Side-chain changes in a nanobody against an archaeal methyltransferase

The target, a class I SAM-dependent methyltransferase from a Candidatus Woesearchaeota archaeon, offered a site where helices lie beside strands and greasy side chains sit among charged and polar ones. A binder there has to cover nonpolar surface while replacing the hydrogen bonds that polar groups would otherwise make with water. All structures and binding effects described here were computed, and none was measured.

Target sequence: MTEIKSDSSEYWNNVYSQFHENTPIRDSVWNEEPTYFFVRLIPFLKHNGNKTIMDAGCGDGRNLRPFIESGFDVIGLDMSQYALGICKKLFANRENLKLINSQLESIPLPPKSVDVLICDHALTHIKDVNRVLDNFHVLLKDGGNALIEFTSHFDSTFGQGNKLSPNEFNQKGVYLRYDTPDDIYKMLHKFEILCFTSEHSTDPPHGPGYIRKERHAHHSYFVVARKRKPSTNK

Starting nanobody: QVQLVESGGGLVQPGGRLRLSCAASGFTGNIAFMQWYRQSPGTERELVAAIFMRSGTTDYGDSVKGRFTISRDNAKTTVYLEMNSLKPEDTATYYCSAFSGRRDYWGRGTQVTVSS

The two are predicted to dock like this:
């Protein structure tokens, strides 16, 4: 049977290549600063003996640096080889970074391989989000933590483009899903939710790849979800 | 306006106990988590204890595990640090922090001195 290749990989490679071929590497497609919610949790993660962290859908690496600099063994995973090439250039001399070219739906790592998994602005592009969250659960060690962003129904981009369903849209060739808290609780039923908060933020104008010509507001939910430890008595 | 006010610091003998409080006010959104940090002159600020406000899940620095307990009262937006079996090495200024709405907020600190 012939393997079916993802058009999303070609799309994101084109986004990153157009942007970084024509702009300085410091002017990334998204946001040059790491997501502060994840950075602020680094002290908790270090004190619990966590060593291995994966950035699932790492893009051009904006969230990788604080974890690399904090001494974690970091895995950056993305479907775009071009984005990972940028990460390789940015972190060329770092022995504690491993890059994997893969889709979130089929991560080539053994079960219980990571202590912590972060996922930022990637799930909004995934139709089969439950498969991805099942993969995250499998990859985490028992008691491991997933730090996940979900793009909210209150995001400023909600409703733009071609409607596919009440919460799904195609915006200029990009699939987007927007989740409610109820959706998130159902999707995370295998996890213990330690923290559930919302944030709004403003991205600066960016292009040329994934073009946003003006400042725009995002609304997201951020969740800390723990993989339960096995019961020894049941 | 957002405020974090620590209280309960003081002078105590080795082996003694103290209870620190951090009262949070002026927050318009949820507080995701709160932490206690401490710092002695000439040292880096050290994480002492943390609590996720929704779940009540706690974490502790290695030097205080088994001796300190963090707890919360979400009705008052107050977090406590119960400090037992105090040692001279626990002498520091203790700071409360809260994370809400993409921002850190810090209190002014309260002094704890463990000395005979």
């Amino acid at each position: 049977m012939t393997e079916i290749k993802s058009d999303s990989s070609e799309y994101w490679n084109n986004v990153y290549s157009q942007f970084h071929e024509n702009t300085p590497i410091r002017d990334s497609v998204w946001n040059e600063e790491p997501t502060y919610f994840f950075v602020r949790l680094i002290p908790f993660l270090k004190h619990n003996g966590n060593k291995t962290i994966m950035d699932a859908g790492c893009g051009d690496g904006r969230n990788l640096r604080p974890f690399i600099e904090s001494g974690f063994d970091v895995i950056g995973l993305d479907m775009s080889q071009y984005a990972l090439g940028i990460c390789k250039k940015l972190f060329a001399n770092r022995e504690n970074l491993k890059l994997i070219n893969s889709q979130l739906e089929s991560i080539p790592l053994p079960p219980k391989s990571v202590d912590v998994l972060i996922c930022d602005h990637a799930l909004t592009h995934i139709k089969d989000v439950n498969r991805v969250l099942d993969n995250f659960h499998v990859l985490l060690k028992d008691g491991g933590n997933a730090l996940i962003e979900f793009t909210s129904h209150f995001d400023s981009t909600f409703g733009q483009g071609n409607k596919l369903s009440p919460n799904e849209f195609n915006q200029k060739g990009v699939y987007l899903r927007y989740d409610t808290p109820d959706d998130i609780y159902k999707m995370l039923h295998k996890f213990e939710i330690l923290c559930f908060t919302s944030e709004h933020s403003t991205d600066p104008p960016h292009g040329p790849g994934y073009i946003r010509k003006e400042r725009h507001a995002h609304h997201s939910y951020f969740v800390v979800a723990r993989k339960r430890k096995p019961s020894t008595n049941k | 306006q957002v405020q974090l006010v620590e209280s309960g610091g003081g002078l105590v003998q080795p082996g003694g106990r103290l209870r620190l409080s951090c009262a949070a006010s002026g927050f318009t959104g949820n507080i995701a988590f709160m932490q206690w940090y401490r710092q002695s002159p000439g040292t880096e600020r050290e994480l002492v204890a943390a609590i996720f406000m929704r779940s009540g899940t706690t974490d502790y620095g290695d030097s205080v595990k088994g001796r300190f307990t963090i707890s919360r009262d979400n009705a008052k937006t107050t977090v406590y640090l119960e400090m037992n079996s105090l040692k001279p090495e626990d002498t520091a200024t203790y700071y409360c922090s809260a994370f809400s709405g993409r921002r850190d907020y810090w209190g002014r600190g309260t002094q704890v001195t463990v000395s005979s």

Residues are numbered sequentially along each chain, without an antibody numbering scheme. Every mutation was in the binder, and each mutant was built from and compared with the best design so far.

The first mutant was F52L. The binder's Phe52, in CDR2, lay against a nonpolar patch formed by the target's Leu41, Phe44, Leu194, Cys195 and Val224. In the model, F52L rendered the binder less sticky toward the target. Leucine reached only Phe44 and Leu194, so the smaller side chain probably left part of the patch uncovered. Phe52 was kept.

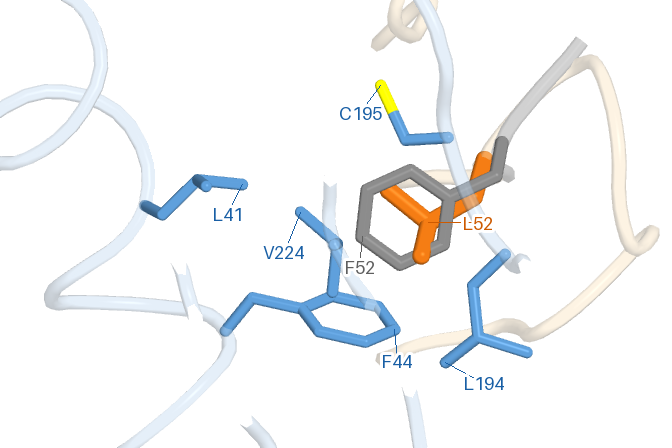
F52L, with the old side chain in gray, the new one in orange and the target's Leu41, Phe44, Leu194, Cys195 and Val224 in blue. Here and below, any dashes link polar atoms that lie close in one sampled model; the discussion ignores those that don't recur across predictions.

R102W replaced a CDR3 arginine that touched the target's Ser201 and formed a salt bridge with its Glu199. Per the model, R102W probably did not alter affinity appreciably. Tryptophan gave up the salt bridge but lay against the target's Thr35, Tyr36, Phe37, Glu199 and Phe222. The added packing may have offset the loss, or the salt bridge may have been worth little. The mutation was not carried forward.

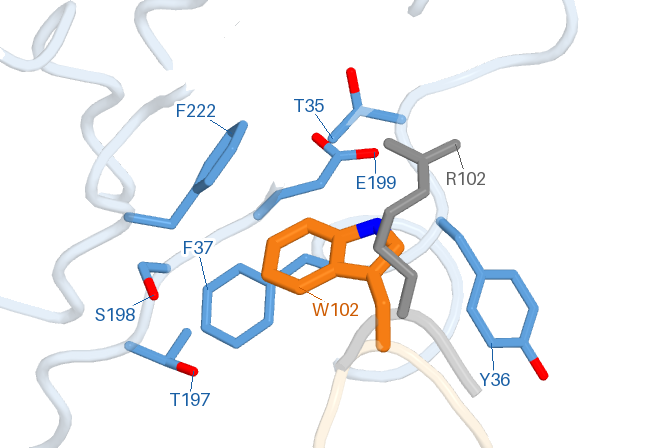
R102W with the target's Thr35, Tyr36, Phe37, Glu199 and Phe222.

F52D put an aspartate in place of the CDR2 ring that covered the target's patch around Phe44 and Leu194. This was predicted to weaken binding greatly, and no reliable docked arrangement emerged. A short, charged side chain would cover little of the patch and would have to shed water with no counter-charge there, which probably explains why it fared worse than leucine.

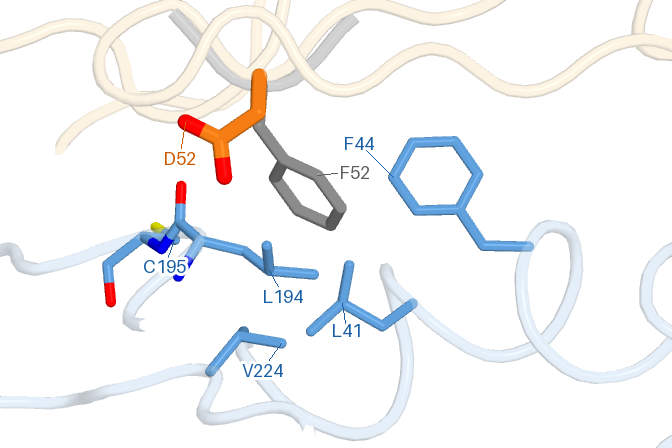
F52D, overlaid on the earlier design's pose, with the target's Leu41, Phe44, Leu194, Cys195 and Val224.

A32I enlarged a CDR1 alanine whose methyl group rested on the target's Thr197. The variant's predicted binding was severely impaired, and the model could not place it with confidence. The alanine may have sat too close to the target's strand to leave room for a branched side chain. Ala32 stayed.

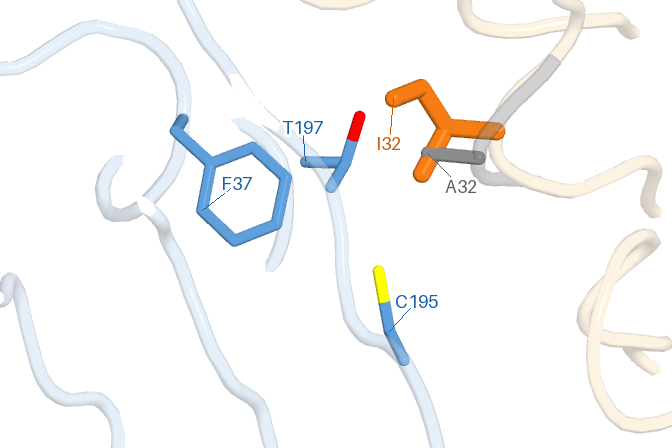
A32I with the target's Phe37, Cys195 and Thr197.

R102P exchanged the CDR3 arginine, which met the target's Glu199 and Ser201, for proline. In this variant the modelled interaction was strengthened, and it became the best design so far. Pro102 only grazed the target's Tyr36, Glu199 and His200, so direct contacts did not explain the gain. Proline restricts the backbone and may have held CDR3 in a shape suited to binding. Together with the tryptophan result, this suggested that the salt bridge was dispensable.

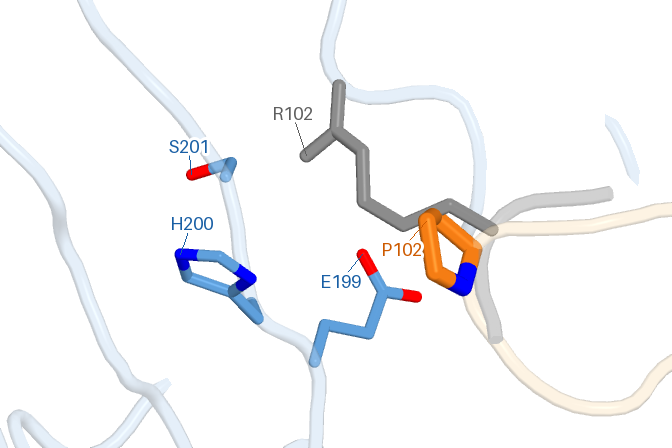
R102P with the target's Glu199, His200 and Ser201.

F99L changed another CDR3 residue, a phenylalanine nestled against the target's Tyr36, Phe37 and Arg40. By computation, it rendered the binder far less sticky, with no dependable pose. An aromatic ring can pack with other rings and lie against the flat, positive end of an arginine. Leucine keeps the greasiness but probably could not supply that shape. Phe99 was retained.

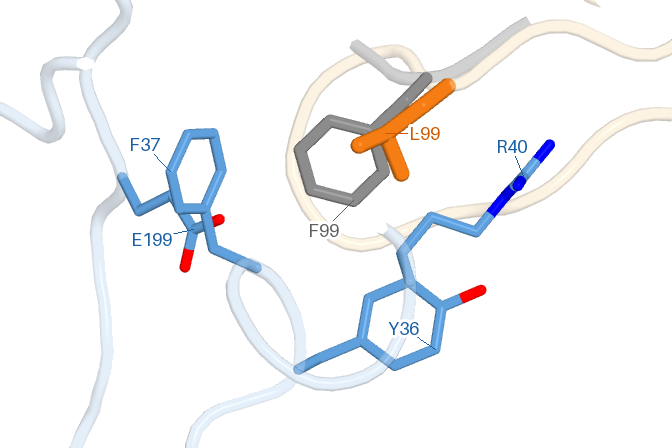
F99L with the target's Tyr36, Phe37, Arg40 and Glu199.

N30S/S55R/P102R altered all three CDRs. The binder's Asn30 had no steady contact, its Ser55 touched the target's Leu194 and hydrogen-bonded to that residue's backbone, and its Pro102 brushed Tyr36, Glu199 and His200. Per the model, the combination probably lowered affinity sharply, and no convincing complex formed. Arg102 had been compatible with binding in the starting model, so its return seemed unlikely to be the whole cause. A bulky arginine at 55 may have crowded the target's strand, but the effects could not be separated. None of the three was kept.

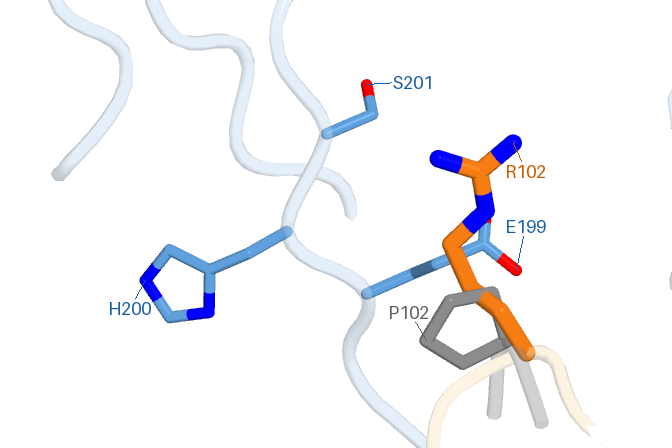
P102R with the target's Glu199, His200 and Ser201.

D104T replaced a CDR3 aspartate that formed a salt bridge with the target's Arg40, lay against it and hydrogen-bonded to the target's Tyr36. The mutation was predicted to weaken binding greatly, leaving no trustworthy pose. Threonine can make hydrogen bonds but carries no charge, so the likely cost was leaving Arg40 without its negative partner. Asp104 remained.

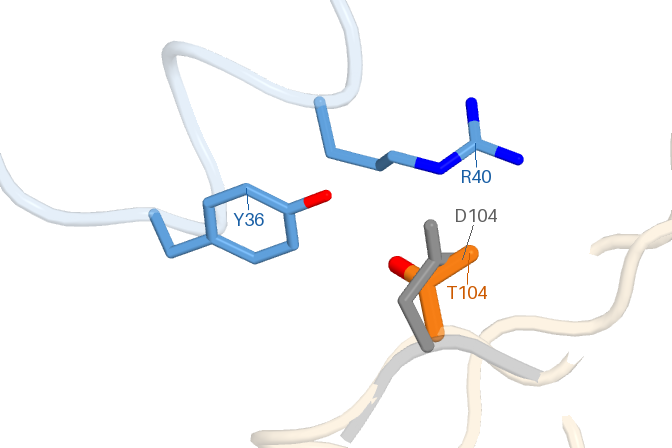
D104T, overlaid on the earlier design's pose, with the target's Tyr36 and Arg40.

D59S changed a CDR2 aspartate that, in the best design so far, touched the target's Phe44. Predicted binding was improved, and the mutation joined R102P. Ser59 kept the contact with Phe44 and hydrogen-bonded to the target's Asn48, while the binder's Arg54 gained contact with the target's Phe196. Aspartate had also bonded to Asn48 in the starting model, so the advantage may have lain in making that bond without placing a charge beside a nonpolar ring.

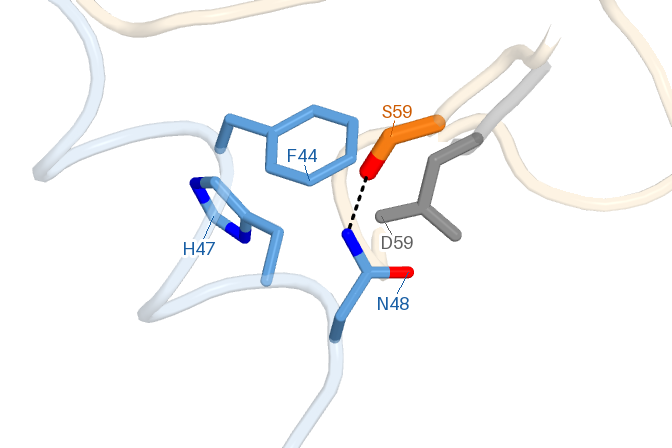
D59S with the target's Phe44, His47 and Asn48.

F99M put a flexible methionine in place of the CDR3 ring beside the target's Tyr36, Phe37 and Arg40. In this variant the computed interaction was greatly weakened. Met99 touched the same residues, while the binder's Pro102 settled against the target's Glu199 and its Arg54 lost Phe196. These small shifts hardly accounted for so large a drop. As with leucine, the missing flat, rigid ring was the likely cause, and Phe99 stayed.

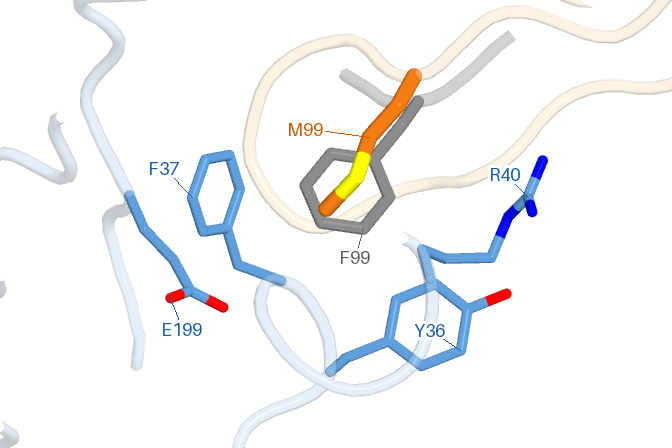
F99M with the target's Tyr36, Phe37, Arg40 and Glu199.

R54F replaced a CDR2 arginine that hydrogen-bonded to the target's Tyr185 and lay against Tyr185, Cys195 and Phe196. In the model, it rendered the binder stickier toward the target. Phe54 lost Tyr185 but stretched along the target's strand, touching Ile193, Leu194, Cys195 and Phe196. Covering this largely nonpolar stretch probably outweighed the lost hydrogen bond. The best design so far now carried R54F/D59S/R102P.

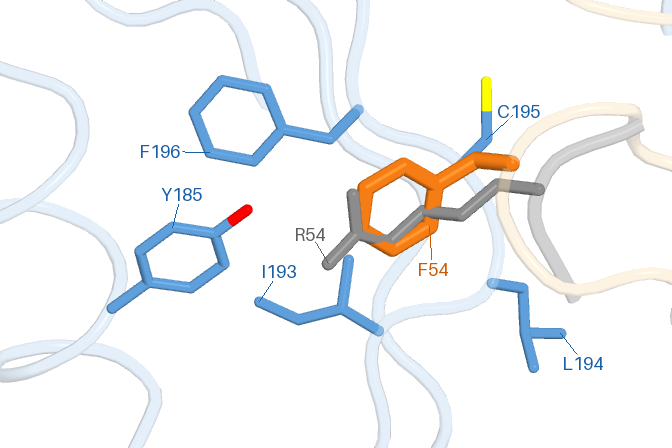
R54F with the target's Tyr185, Ile193, Leu194, Cys195 and Phe196.

F99Y added a hydroxyl to the ring that met the target's Tyr36, Phe37 and Arg40. Per the model, it probably left affinity about where it was. Tyr99 kept those contacts and hydrogen-bonded to the target's Glu199 and the backbone of Phe37, while the binder's Phe33 lost touch with Phe37. The new bonds may only have repaid the cost of taking the hydroxyl out of water. The result supported the need for a ring here, and phenylalanine was kept.

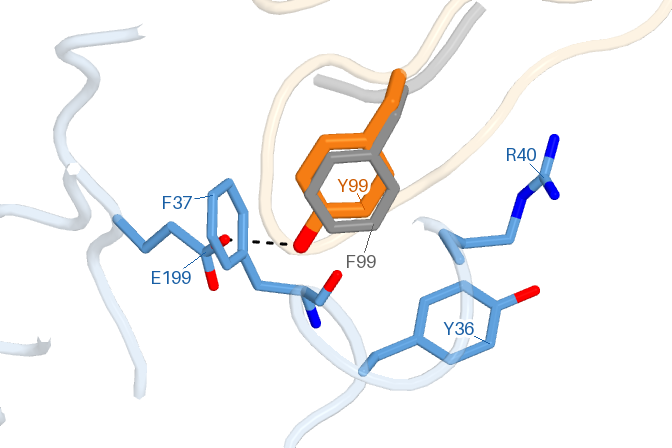
F99Y with the target's Tyr36, Phe37, Arg40 and Glu199.

S55N/P102K/D104T changed the binder's serine bonded to the backbone of the target's Leu194, its proline near Glu199 and its aspartate paired with Arg40. The combination was predicted to weaken binding greatly. Asn55 hydrogen-bonded to the target's Glu192 and the backbone of Ile193, Lys102 touched Glu199 and Ser201, and Thr104 hydrogen-bonded to Tyr36 and Arg40. The salt bridge to Arg40 was gone, as was the contact of the binder's Phe33 with Phe37. D104T had been very damaging alone and could have sufficed here, so the other two mutations could not be judged. All three were dropped.

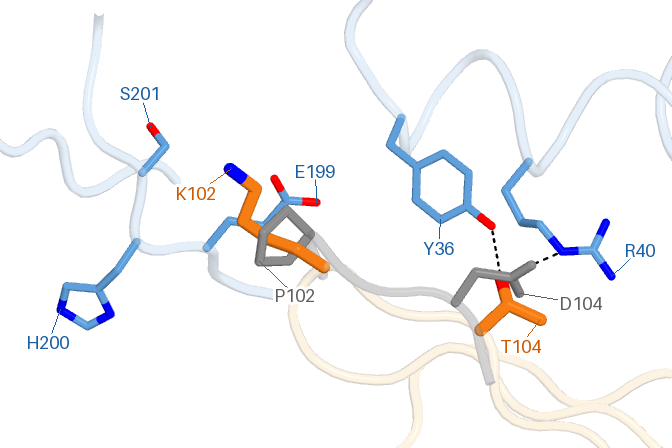
D104T and P102K with the target's Tyr36, Arg40, Glu199, His200 and Ser201.

A50P/F52H/G101N altered two CDR2 residues and one in CDR3. The binder's Ala50 lightly touched the target's Phe44, its Phe52 covered the nonpolar patch, and its Gly101 skimmed Ser198 and Glu199. Predicted binding was severely impaired, with no credible pose. Histidine may have been too polar for the patch, proline may have distorted the binder's strand, or the loop may have needed glycine's flexibility. No single mutation could be blamed, and none was retained.

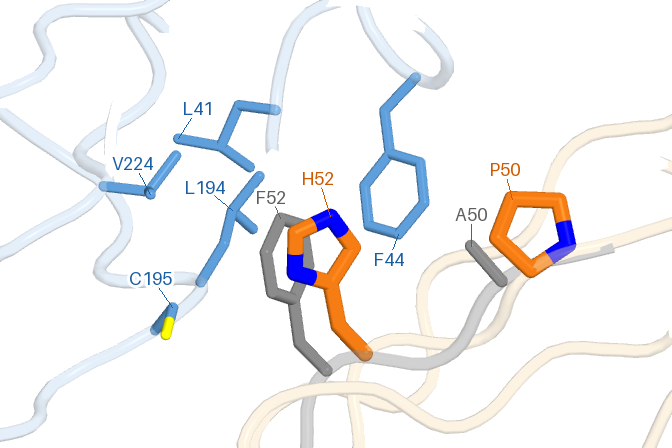
F52H and A50P with the target's Leu41, Phe44, Leu194, Cys195 and Val224.

F52L/M53L/F54R changed three consecutive CDR2 residues. The binder's Phe52 covered the patch around the target's Phe44, its Met53 had no steady contact, and its Phe54 lay along Ile193 to Phe196. In this variant the modelled interaction was strengthened, and all three mutations were carried forward. Leu52 again reached only Phe44 and Leu194, and Leu53 made no steady contact. Arg54 regained the hydrogen bond to the target's Tyr185 while keeping the strand contacts that phenylalanine had made. The binder's Ala50 and Thr57 closed on Phe44, and its Gln35 bonded to the backbone of Arg40. F52L alone had been unfavorable, and F54R undid an earlier gain, so the loop may have reseated as a unit. No one mutation could take the credit.

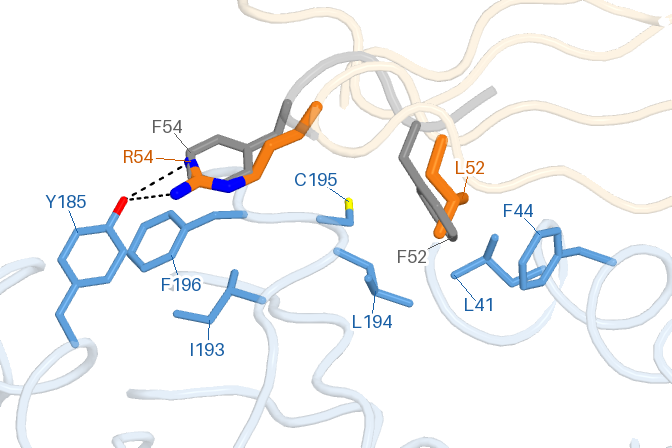
F54R and F52L with the target's Leu41, Phe44, Tyr185, Ile193, Leu194, Cys195 and Phe196.

That mutant was the best design overall. It differed from the start by F52L/M53L/D59S/R102P and was predicted to bind far better, with a confidently modelled interface.

Final nanobody: QVQLVESGGGLVQPGGRLRLSCAASGFTGNIAFMQWYRQSPGTERELVAAILLRSGTTSYGDSVKGRFTISRDNAKTTVYLEMNSLKPEDTATYYCSAFSGPRDYWGRGTQVTVSS

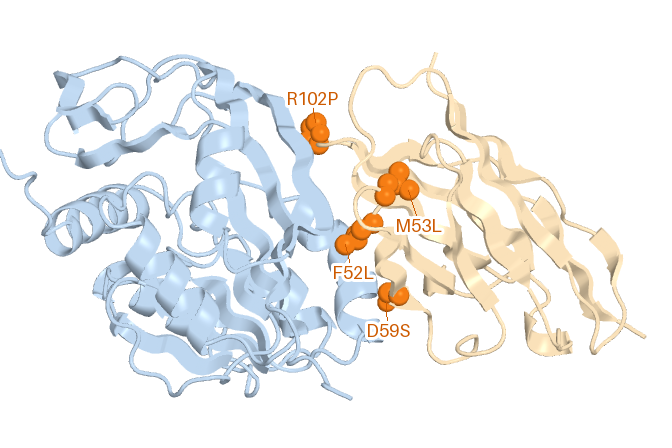
The final complex, with the target in pale blue, the binder in pale orange and the side chains that differ from the start as orange spheres.

Against the target's Tyr36, Phe37 and Arg40, the predictions favored an aromatic ring at binder position 99, either phenylalanine or tyrosine, and a negative charge at 104 to pair with Arg40. On the patch around the target's Phe44 and Leu194, they favored a nonpolar residue at 52, with phenylalanine ahead as a single change and leucine succeeding alongside Leu53 and Arg54. Position 54 did best with a side chain large enough to lie along the target's Ile193 to Phe196, ideally also bonding to Tyr185.

Around these anchors, the predictions favored a small alanine at 32, a neutral serine at 59 near the target's Asn48, and proline at 102. Ser55, bonded to the backbone of the target's Leu194, stayed throughout, though it was never varied alone. They disfavored aspartate at 52, a bulky branched residue at 32, leucine or methionine at 99, and loss of the charge at 104.